# Redesigning an antibody against a DCC1-like protein

The target was a DCC1-like thiol-disulfide oxidoreductase family protein from Ottowia thiooxydans, possibly just one domain of it.

Target sequence: MKDVTIKFPLTLYYDASCRFCNAEMTNLMLRNTEGRLRFINCADSGFIGGPAPREALMRAIHGVDAQ

The site spanned a helix, neighbouring strands and the N-terminal loop. The binder was an antibody Fv, numbered here sequentially along each chain.

Starting design: VH: QVQLVQSGAEVKKPGSSVKVSCKASGGTLRLYIVGWVRQAPGQGLEWVGSVHSLLGMVNYARKFQGRVTITADKSSNIAYMELTSLRFEDTAVYYCARDPKPGIIIVGVPQDPDEDVWGQGTTVTVSS VL: QSALTQPPSASGSPGQSVTISCTGTYNDIGNYGDVSWYQQHAGKVPKLMIFEDSKRASGVPDRFSGSKSGNTASLTVSGLQAEDEADYYCSSYNSSSREDVFGGGTKLTVL

Predicted complex (target, then binder):
């Protein structure tokens, strides 16, 4: 499957302690003027759950669309 | 296997513009960062810019800021690089390349295997 | 601004190991960069060998290895073979300027 529809808002799960991920997320946060993106920091001490195991979320940005 | 096929060679006059296309087959560009790299004759590699169309991320080398536009067509699996106000020193081979890892993993959307994929290059010659 | 410095050339005999260095500034590259290494044979397109400092790209033999210490990244080619003769470029992502930067390239000659 090469192409699927992505429904916004898109929730991005990222690791703020990852310097590459943090640079890309910072750019996206600055550009998110219409609220199409939501950001959840998986390194937050209160973080529970998520769309994948914590270890996977810490290695790559994961997105969950609006159903 | 994913392949990137670029548009053909171009001969341009100074002051004009060029738009190079980069079409993917056997895989997708949508979840990936596509970078543009050029190489002048006998010279090294030079990054021009990159795009991630799903996330709206576009970055340009400061040297090209104001002269380059990099875009992606979500529906046709094609990325573009347009360079304006061409100069003699813009003569180079221009490559597109897809980052081996997706820039983002979308839950429920399959991703391609990790692969380093480059287009064949597009020679742009700026000559009067 | 950040610039990545590589030796312009390196050489070795078959079976030896050769290390190519790539040095950048600390503030932009040493702290935030994920270093990649590219191989380019004459007249060919570049090929990614190493990314994320030390991770081998698919299909790259394990005699190619990458490392980083402080502001210097290194590509080591062990068990040198004639086919390794090529130009090698390092690159890094600068999160402050949001640019990739390349080194000037190293011509590796197999004697």
């Amino acid at each position: 499957m090469k192409d699927v529809t992505i429904k916004f808002p898109l929730t991005l799960y990222y690791d703020a302690s990852c310097r590459f991920c943090n640079a890309e997320m910072t750019n996206l946060m600055l550009r998110n003027t219409e609220g199409r993106l939501r950001f959840i920091n998986c390194a937050d001490s209160g973080f529970i759950g998520g769309p994948a195991p914590r270890e996977a979320l810490m290695r790559a940005i994961h997105g969950v669309d609006a159903q | 296997q994913v392949q990137l096929v670029q548009s053909g060679a171009e001969v341009k006059k100074p002051g004009s513009s060029v738009k190079v296309s980069c079409k993917a087959s056997g895989g997708t560009l949508r979840l990936y960062i596509v970078g543009w790299v050029r190489q002048a004759p006998g010279q090294g590699l030079e990054w021009v810019g990159s795009v991630h169309s799903l996330l709206g991320m576009v970055n340009y080398a400061r040297k090209f800021q104001g002269r380059v536009t990099i875009t992606a067509d979500k529906s046709s699996n094609i990325a573009y690089m347009e360079l304006t106000s061409l100069r003699f020193e813009d003569t180079a081979v221009y490559y597109c390349a897809r980052d081996p890892k997706p820039g983002i993993i979308i839950v429920g959307v399959p991703q391609d295997p990790d692969e380093d994929v480059w287009g064949q290059g597009t020679t742009v010659t700026v000559s009067s | 601004q950040s610039a990545l410095t590589q030796p312009p050339s390196a050489s070795g005999s078959p079976g030896q190991s050769v290390t190519i260095s790539c040095t950048g500034t600390y503030n932009d590259i040493g702290n935030y960069g994920d270093v990649s290494w590219y191989q380019q044979h004459a007249g060919k397109v570049p090929k990614l060998m190493i990314f994320e400092d030390s991770k081998r790209a698919s299909g790259v033999p394990d005699r190619f290895s990458g490392s980083k210490s402080g502001n210097t990244a290194s590509l080591t080619v062990s068990g040198l073979q004639a086919e390794d003769e090529a130009d090698y470029y390092c690159s890094s992502y600068n999160s402050s300027s949001r640019e990739d930067v390349f080194g000037g390239g190293t011509k590796l000659t197999v004697l």

All structures and outcomes below are a structural model's predictions, plausible but unconfirmed by measurement.

Initially, heavy-chain CDR-H3 paired its backbone with target I61 and G63, CDR-H2 touched target I6 and L28, and light-chain CDR-L3 met the helix. Each candidate was built from, and compared with, the best design so far, called the working design.

## Candidate 1

Heavy-chain I105->L/P110->K with light-chain Y93->W was less likely to bind, by the model. Heavy-chain I105 had rested against target A60 and H62, while light-chain Y93 had touched target F20 and hydrogen-bonded to E24, using a hydroxyl that tryptophan lacks. No reliable pose emerged to show what failed.

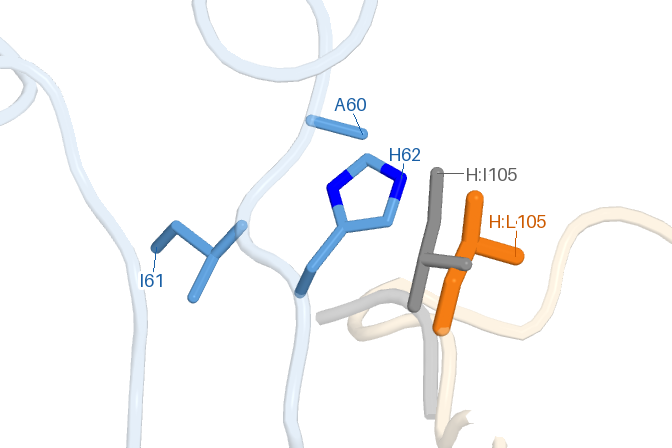
Heavy-chain I105->L beside target A60, I61 and H62, with the old side chain gray, the new one orange and target residues blue. Dashes in these pictures mark polar contacts in a single prediction; a bond that most other predictions lack is treated as absent in the text.

## Candidate 2

Heavy-chain M57->Y with light-chain S95->L raised the predicted likelihood of binding and became the working design. Tyrosine kept methionine's contact with target L28 and added R31. Where serine had grazed target A23, leucine settled against both A23 and F20. Both larger side chains plausibly buried more of the helix, although their contributions were not separated.

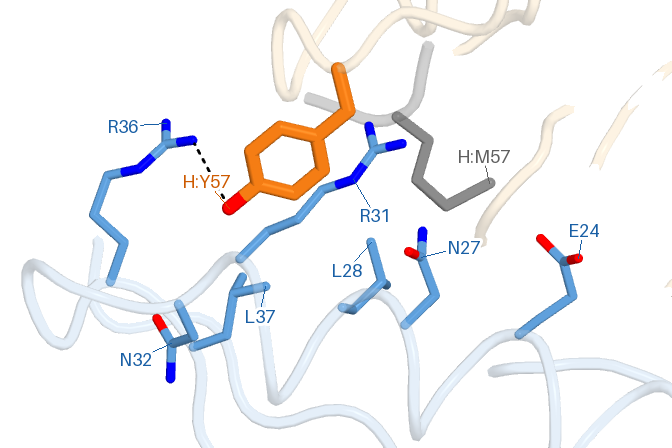
Heavy-chain M57->Y near target L28, R31 and R36.

## Candidate 3

With heavy-chain L54->F and light-chain G30->R/N31->G, the model judged binding less likely. Phenylalanine reached target L10 as well as I6 and F8, but neighbouring heavy-chain L55 lost target F8 and R36, suggesting crowding. Both light-chain positions gave up hydrogen bonds to target R19.

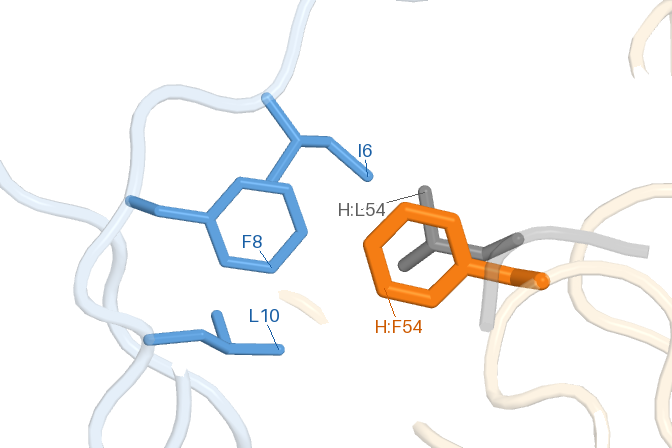
Heavy-chain L54->F beside target I6, F8 and L10.

## Candidate 4

Heavy-chain L54->A/V58->T/P102->H/V109->Q was more likely to bind, by the model, and all four substitutions were carried forward. Glutamine kept valine's contact with target V4, and its polar side chain added a hydrogen bond to the backbone of target T5. Alanine only brushed target I6, but heavy-chain L31 now lay against that residue, perhaps compensating.

Threonine and histidine made only glancing contacts, and hydrogen bonds to target R19 were lost, so the contacts explained the gain only partly.

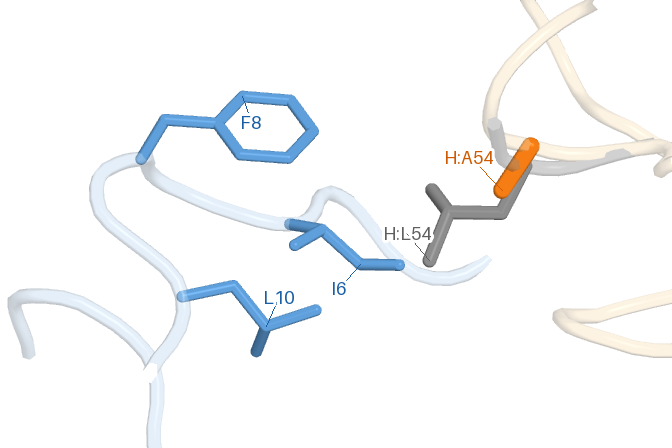
Heavy-chain L54->A beside target I6, F8 and L10.

## Candidate 5

Heavy-chain G27->Y/Y57->W with light-chain L95->Y lowered the modelled chance of binding. Heavy-chain Y27 found no stable partner, and W57 simply retained target L28 and R31. Light-chain Y95 traded target R19 for E24 and N27. Meanwhile light-chain R98 lost its hydrogen bond to target A23 and approached target R31, a potentially repulsive pairing of positive charges.

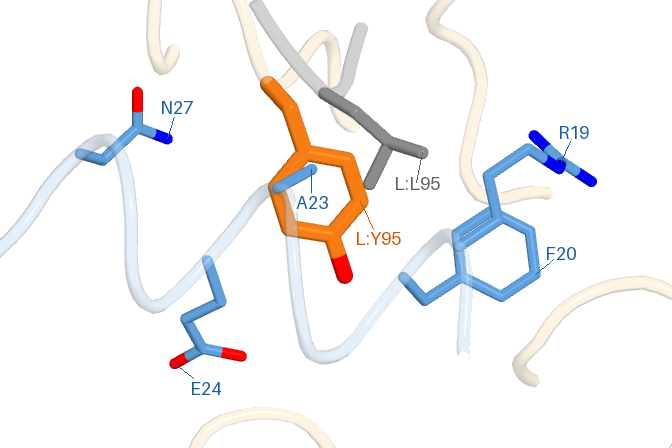
Light-chain L95->Y along target R19, F20, A23, E24 and N27.

## Candidate 6

Heavy-chain G26->H/T28->V/D112->R with light-chain G33->R came out far less likely to bind in the model. With no dependable pose, the cause was unclear. Light-chain G33 had hydrogen-bonded through its backbone to target R19, so arginine there might have brought both bulk and repulsion.

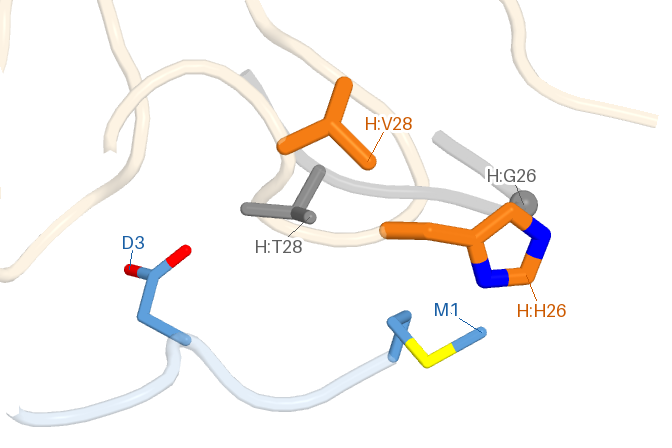
Heavy-chain T28->V/G26->H near target M1 and D3, with the candidate overlaid on the earlier design's pose.

## Candidate 7

For heavy-chain Y57->L/Q109->V, the predicted likelihood of binding fell sharply. Leucine still touched target L28 and R31, and valine still touched target V4, but the hydrogen bond to target T5 disappeared. That bond, or the broad face of the tyrosine ring, may have mattered more than the similar contacts suggested.

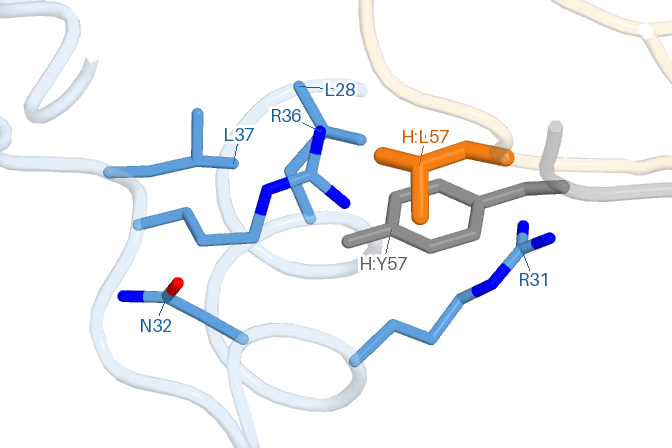
Heavy-chain Y57->L near target L28, R31 and R36.

## Candidate 8

The model rated heavy-chain V107->A with light-chain R98->Y less likely to bind. Alanine preserved the backbone pairing with target G63 but lacked valine's reach to P51, H62 and V64. Tyrosine touched target A23 and N27 but, being uncharged, could not replace arginine's salt bridge with target E24. Either loss could have contributed.

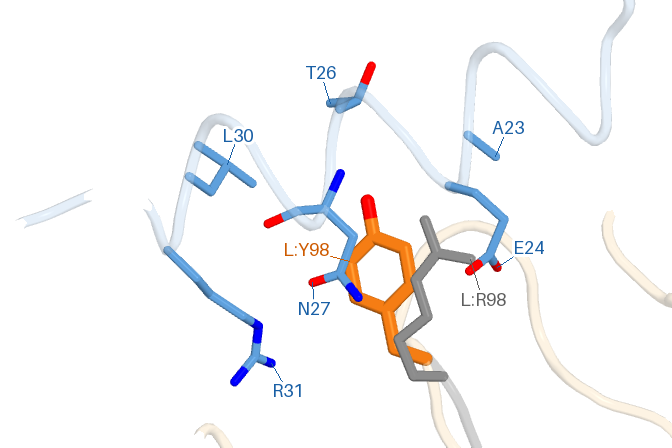
Light-chain R98->Y beside target A23, E24 and N27.

## Candidate 9

Heavy-chain T58->D/N59->Q with light-chain E52->V made binding much less likely, by the model. Heavy-chain N59 had hydrogen-bonded to target R31, and light-chain E52 had leaned against target F20. The candidate could not be placed with confidence, leaving the drop unexplained.

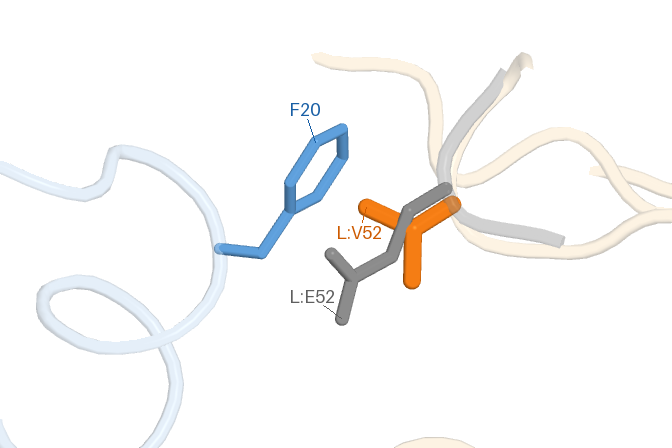
Light-chain E52->V near target F20, with the candidate overlaid on the earlier design's pose.

## Candidate 10

Heavy-chain H52->L/G103->R/I106->L was predicted to be more likely to bind and became the working design. Heavy-chain L106 kept target I6 while exchanging L10 and G63 for D65. The other new side chains only skimmed target L28 and I61. Light-chain N31 regained a hydrogen bond to target R19, which may have helped, but no single substitution clearly accounted for the gain.

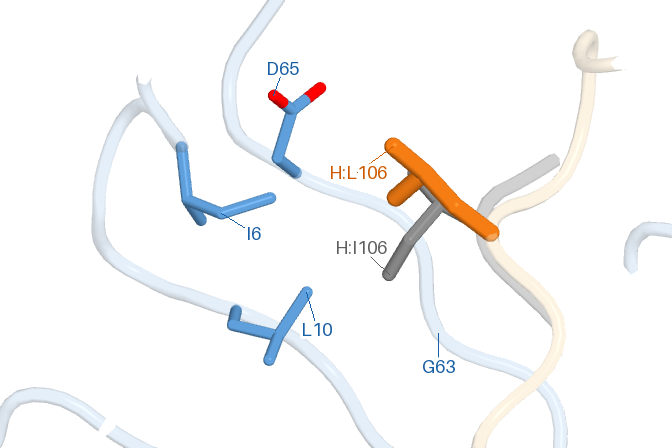
Heavy-chain I106->L among target I6, L10, G63 and D65.

## Candidate 11

Binding became less likely in the model with heavy-chain R30->N/G108->N and light-chain S96->D. The shorter heavy-chain N30 kept target I6 but replaced packing against V4 with a hydrogen bond to its backbone. The other two positions had no lasting contacts before or after. Polar links to target R19, E24 and R36 were lost elsewhere, possibly explaining the decline.

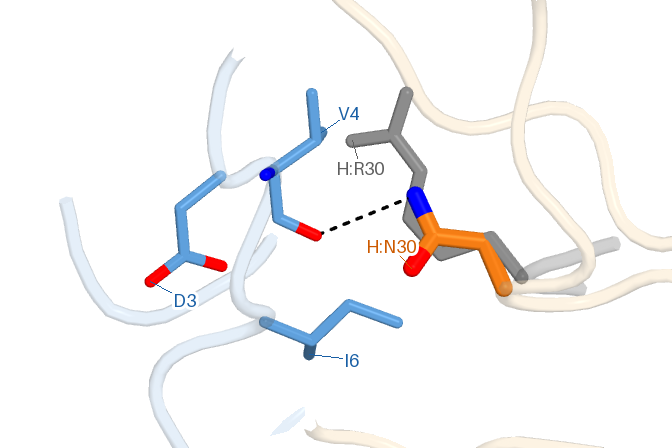
Heavy-chain R30->N beside target D3, V4 and I6.

## Candidate 12

Heavy-chain R30->H/L31->I/L106->V with light-chain N31->R was far less likely to bind, by the model. Heavy-chain positions 30 and 31 both let go of target I6, the latter also leaving L10, and all three new heavy-chain residues gathered at target V4. Light-chain R31 replaced hydrogen bonds to target R19 with a like-charge encounter. Shallower packing and repulsion probably combined.

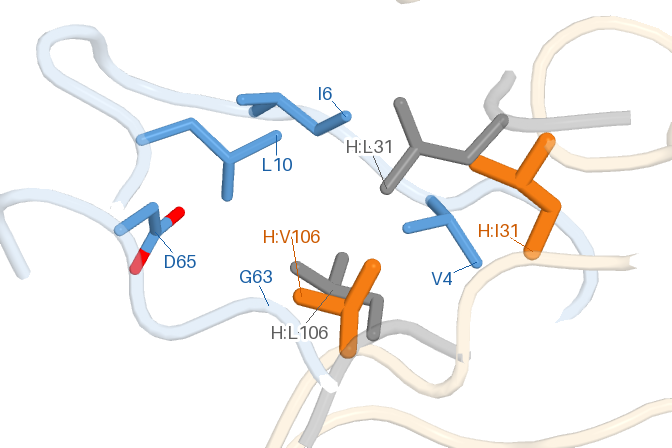
Heavy-chain L106->V/L31->I near target V4, I6, L10 and D65.

## Candidate 13

Heavy-chain Y57->L with light-chain L95->K greatly reduced the computed likelihood of binding. The pose shifted: heavy-chain L57 lay against target E24, abandoning tyrosine's contacts with L28 and R31 and its hydrogen bond to R36. The charged lysine left target F20 and only grazed S17. Losing both holds on the helix may have let the antibody slide.

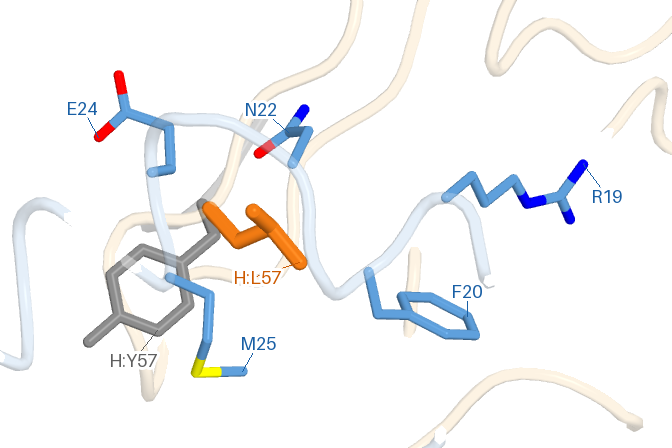
Heavy-chain Y57->L near target F20, E24 and M25, with the earlier binder overlaid on the new pose.

## Candidate 14

The model found heavy-chain N59->S/R103->L with light-chain Y32->P/Y93->N much less likely to bind. Heavy-chain S59 lost the hydrogen bond to target R31, and light-chain N93 lost that to target E24, probably because both were too short. Heavy-chain L103 met E24 instead, offering the acid no polar partner. Light-chain P32 brushed target R19, whose hydrogen bonds to light-chain N31 vanished.

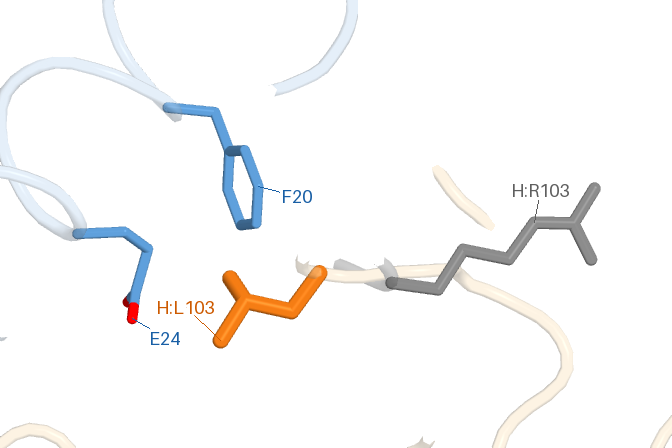
Heavy-chain R103->L near target F20 and E24.

## Candidate 15

Heavy-chain R30->Y/Y57->L/H102->P with light-chain L95->T left binding far less likely, by the model. Heavy-chain Y30 retained target V4 and I6, and position 102 stayed out of steady contact. However, the pose moved, heavy-chain L57 kept only target L28, and light-chain T95 lost target F20. CDR-H2 also shed hydrogen bonds to target R31 and R36, which a new salt bridge from heavy-chain K74 to target D3 apparently could not offset.

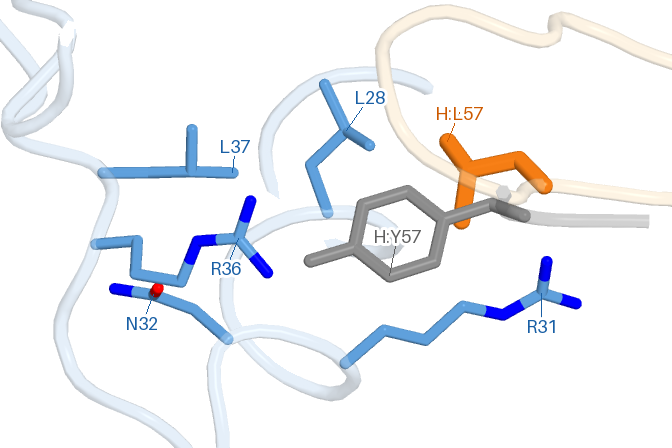
Heavy-chain Y57->L near target L28, R31 and R36.

## Candidate 16

By the model, heavy-chain R30->K/V107->H was less likely to bind. Lysine formed a salt bridge with target D3 but released I6. Histidine kept target G63 and V64 while losing P51 and H62, suggesting that its flat, polar ring fitted this spot less well than valine.

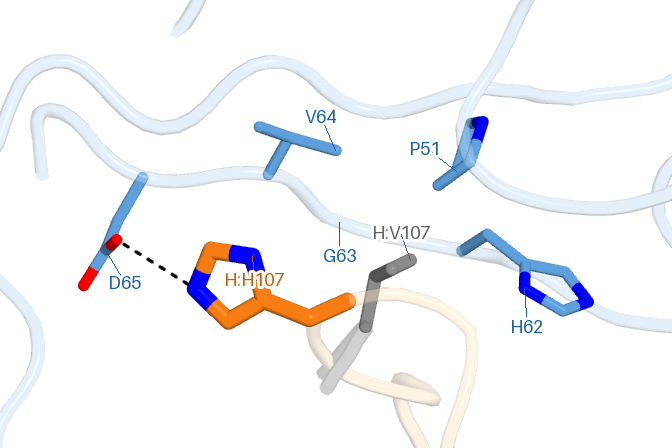
Heavy-chain V107->H among target P51, H62, G63 and V64.

## The resulting design

Candidate 10 was the best overall and far more likely to bind than the starting design, by the model, although its predicted interface was only moderately confident. It carried heavy-chain H52->L/L54->A/M57->Y/V58->T/P102->H/G103->R/I106->L/V109->Q and light-chain S95->L.

Final design: VH: QVQLVQSGAEVKKPGSSVKVSCKASGGTLRLYIVGWVRQAPGQGLEWVGSVLSALGYTNYARKFQGRVTITADKSSNIAYMELTSLRFEDTAVYYCARDPKHRIILVGQPQDPDEDVWGQGTTVTVSS VL: QSALTQPPSASGSPGQSVTISCTGTYNDIGNYGDVSWYQQHAGKVPKLMIFEDSKRASGVPDRFSGSKSGNTASLTVSGLQAEDEADYYCSSYNLSSREDVFGGGTKLTVL

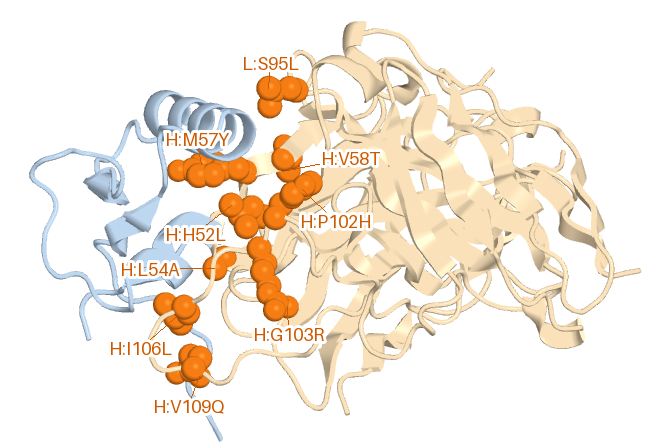
The whole final complex, with the target pale blue, the binder pale orange and side chains differing from the start as orange spheres.

## What this target wants

Because substitutions always came in groups, these preferences are inferences. Along the strands, the predictions favored aliphatic side chains at heavy-chain 104 to 107, with backbone pairing to target I61 and G63 and valine at 107 against target P51, H62 and V64. Heavy-chain R30 and L31 covered target I6, and L55 met target F8 and L37.

On the helix, they favored tyrosine at heavy-chain 57, spanning target L28 and R31 and hydrogen-bonding to R36, and leucine at light-chain 95 against target F20. The target's charges were matched by polar partners: heavy-chain N59 for R31, light-chain N31 for R19, and light-chain Y93 and R98 for E24.

The predictions disfavored adding arginine near target R19, shortening those polar partners, and replacing heavy-chain R30 or V107 or light-chain L95. The most consistent warning was leucine in place of tyrosine at heavy-chain 57, since every candidate carrying it was far less likely to bind, by the model.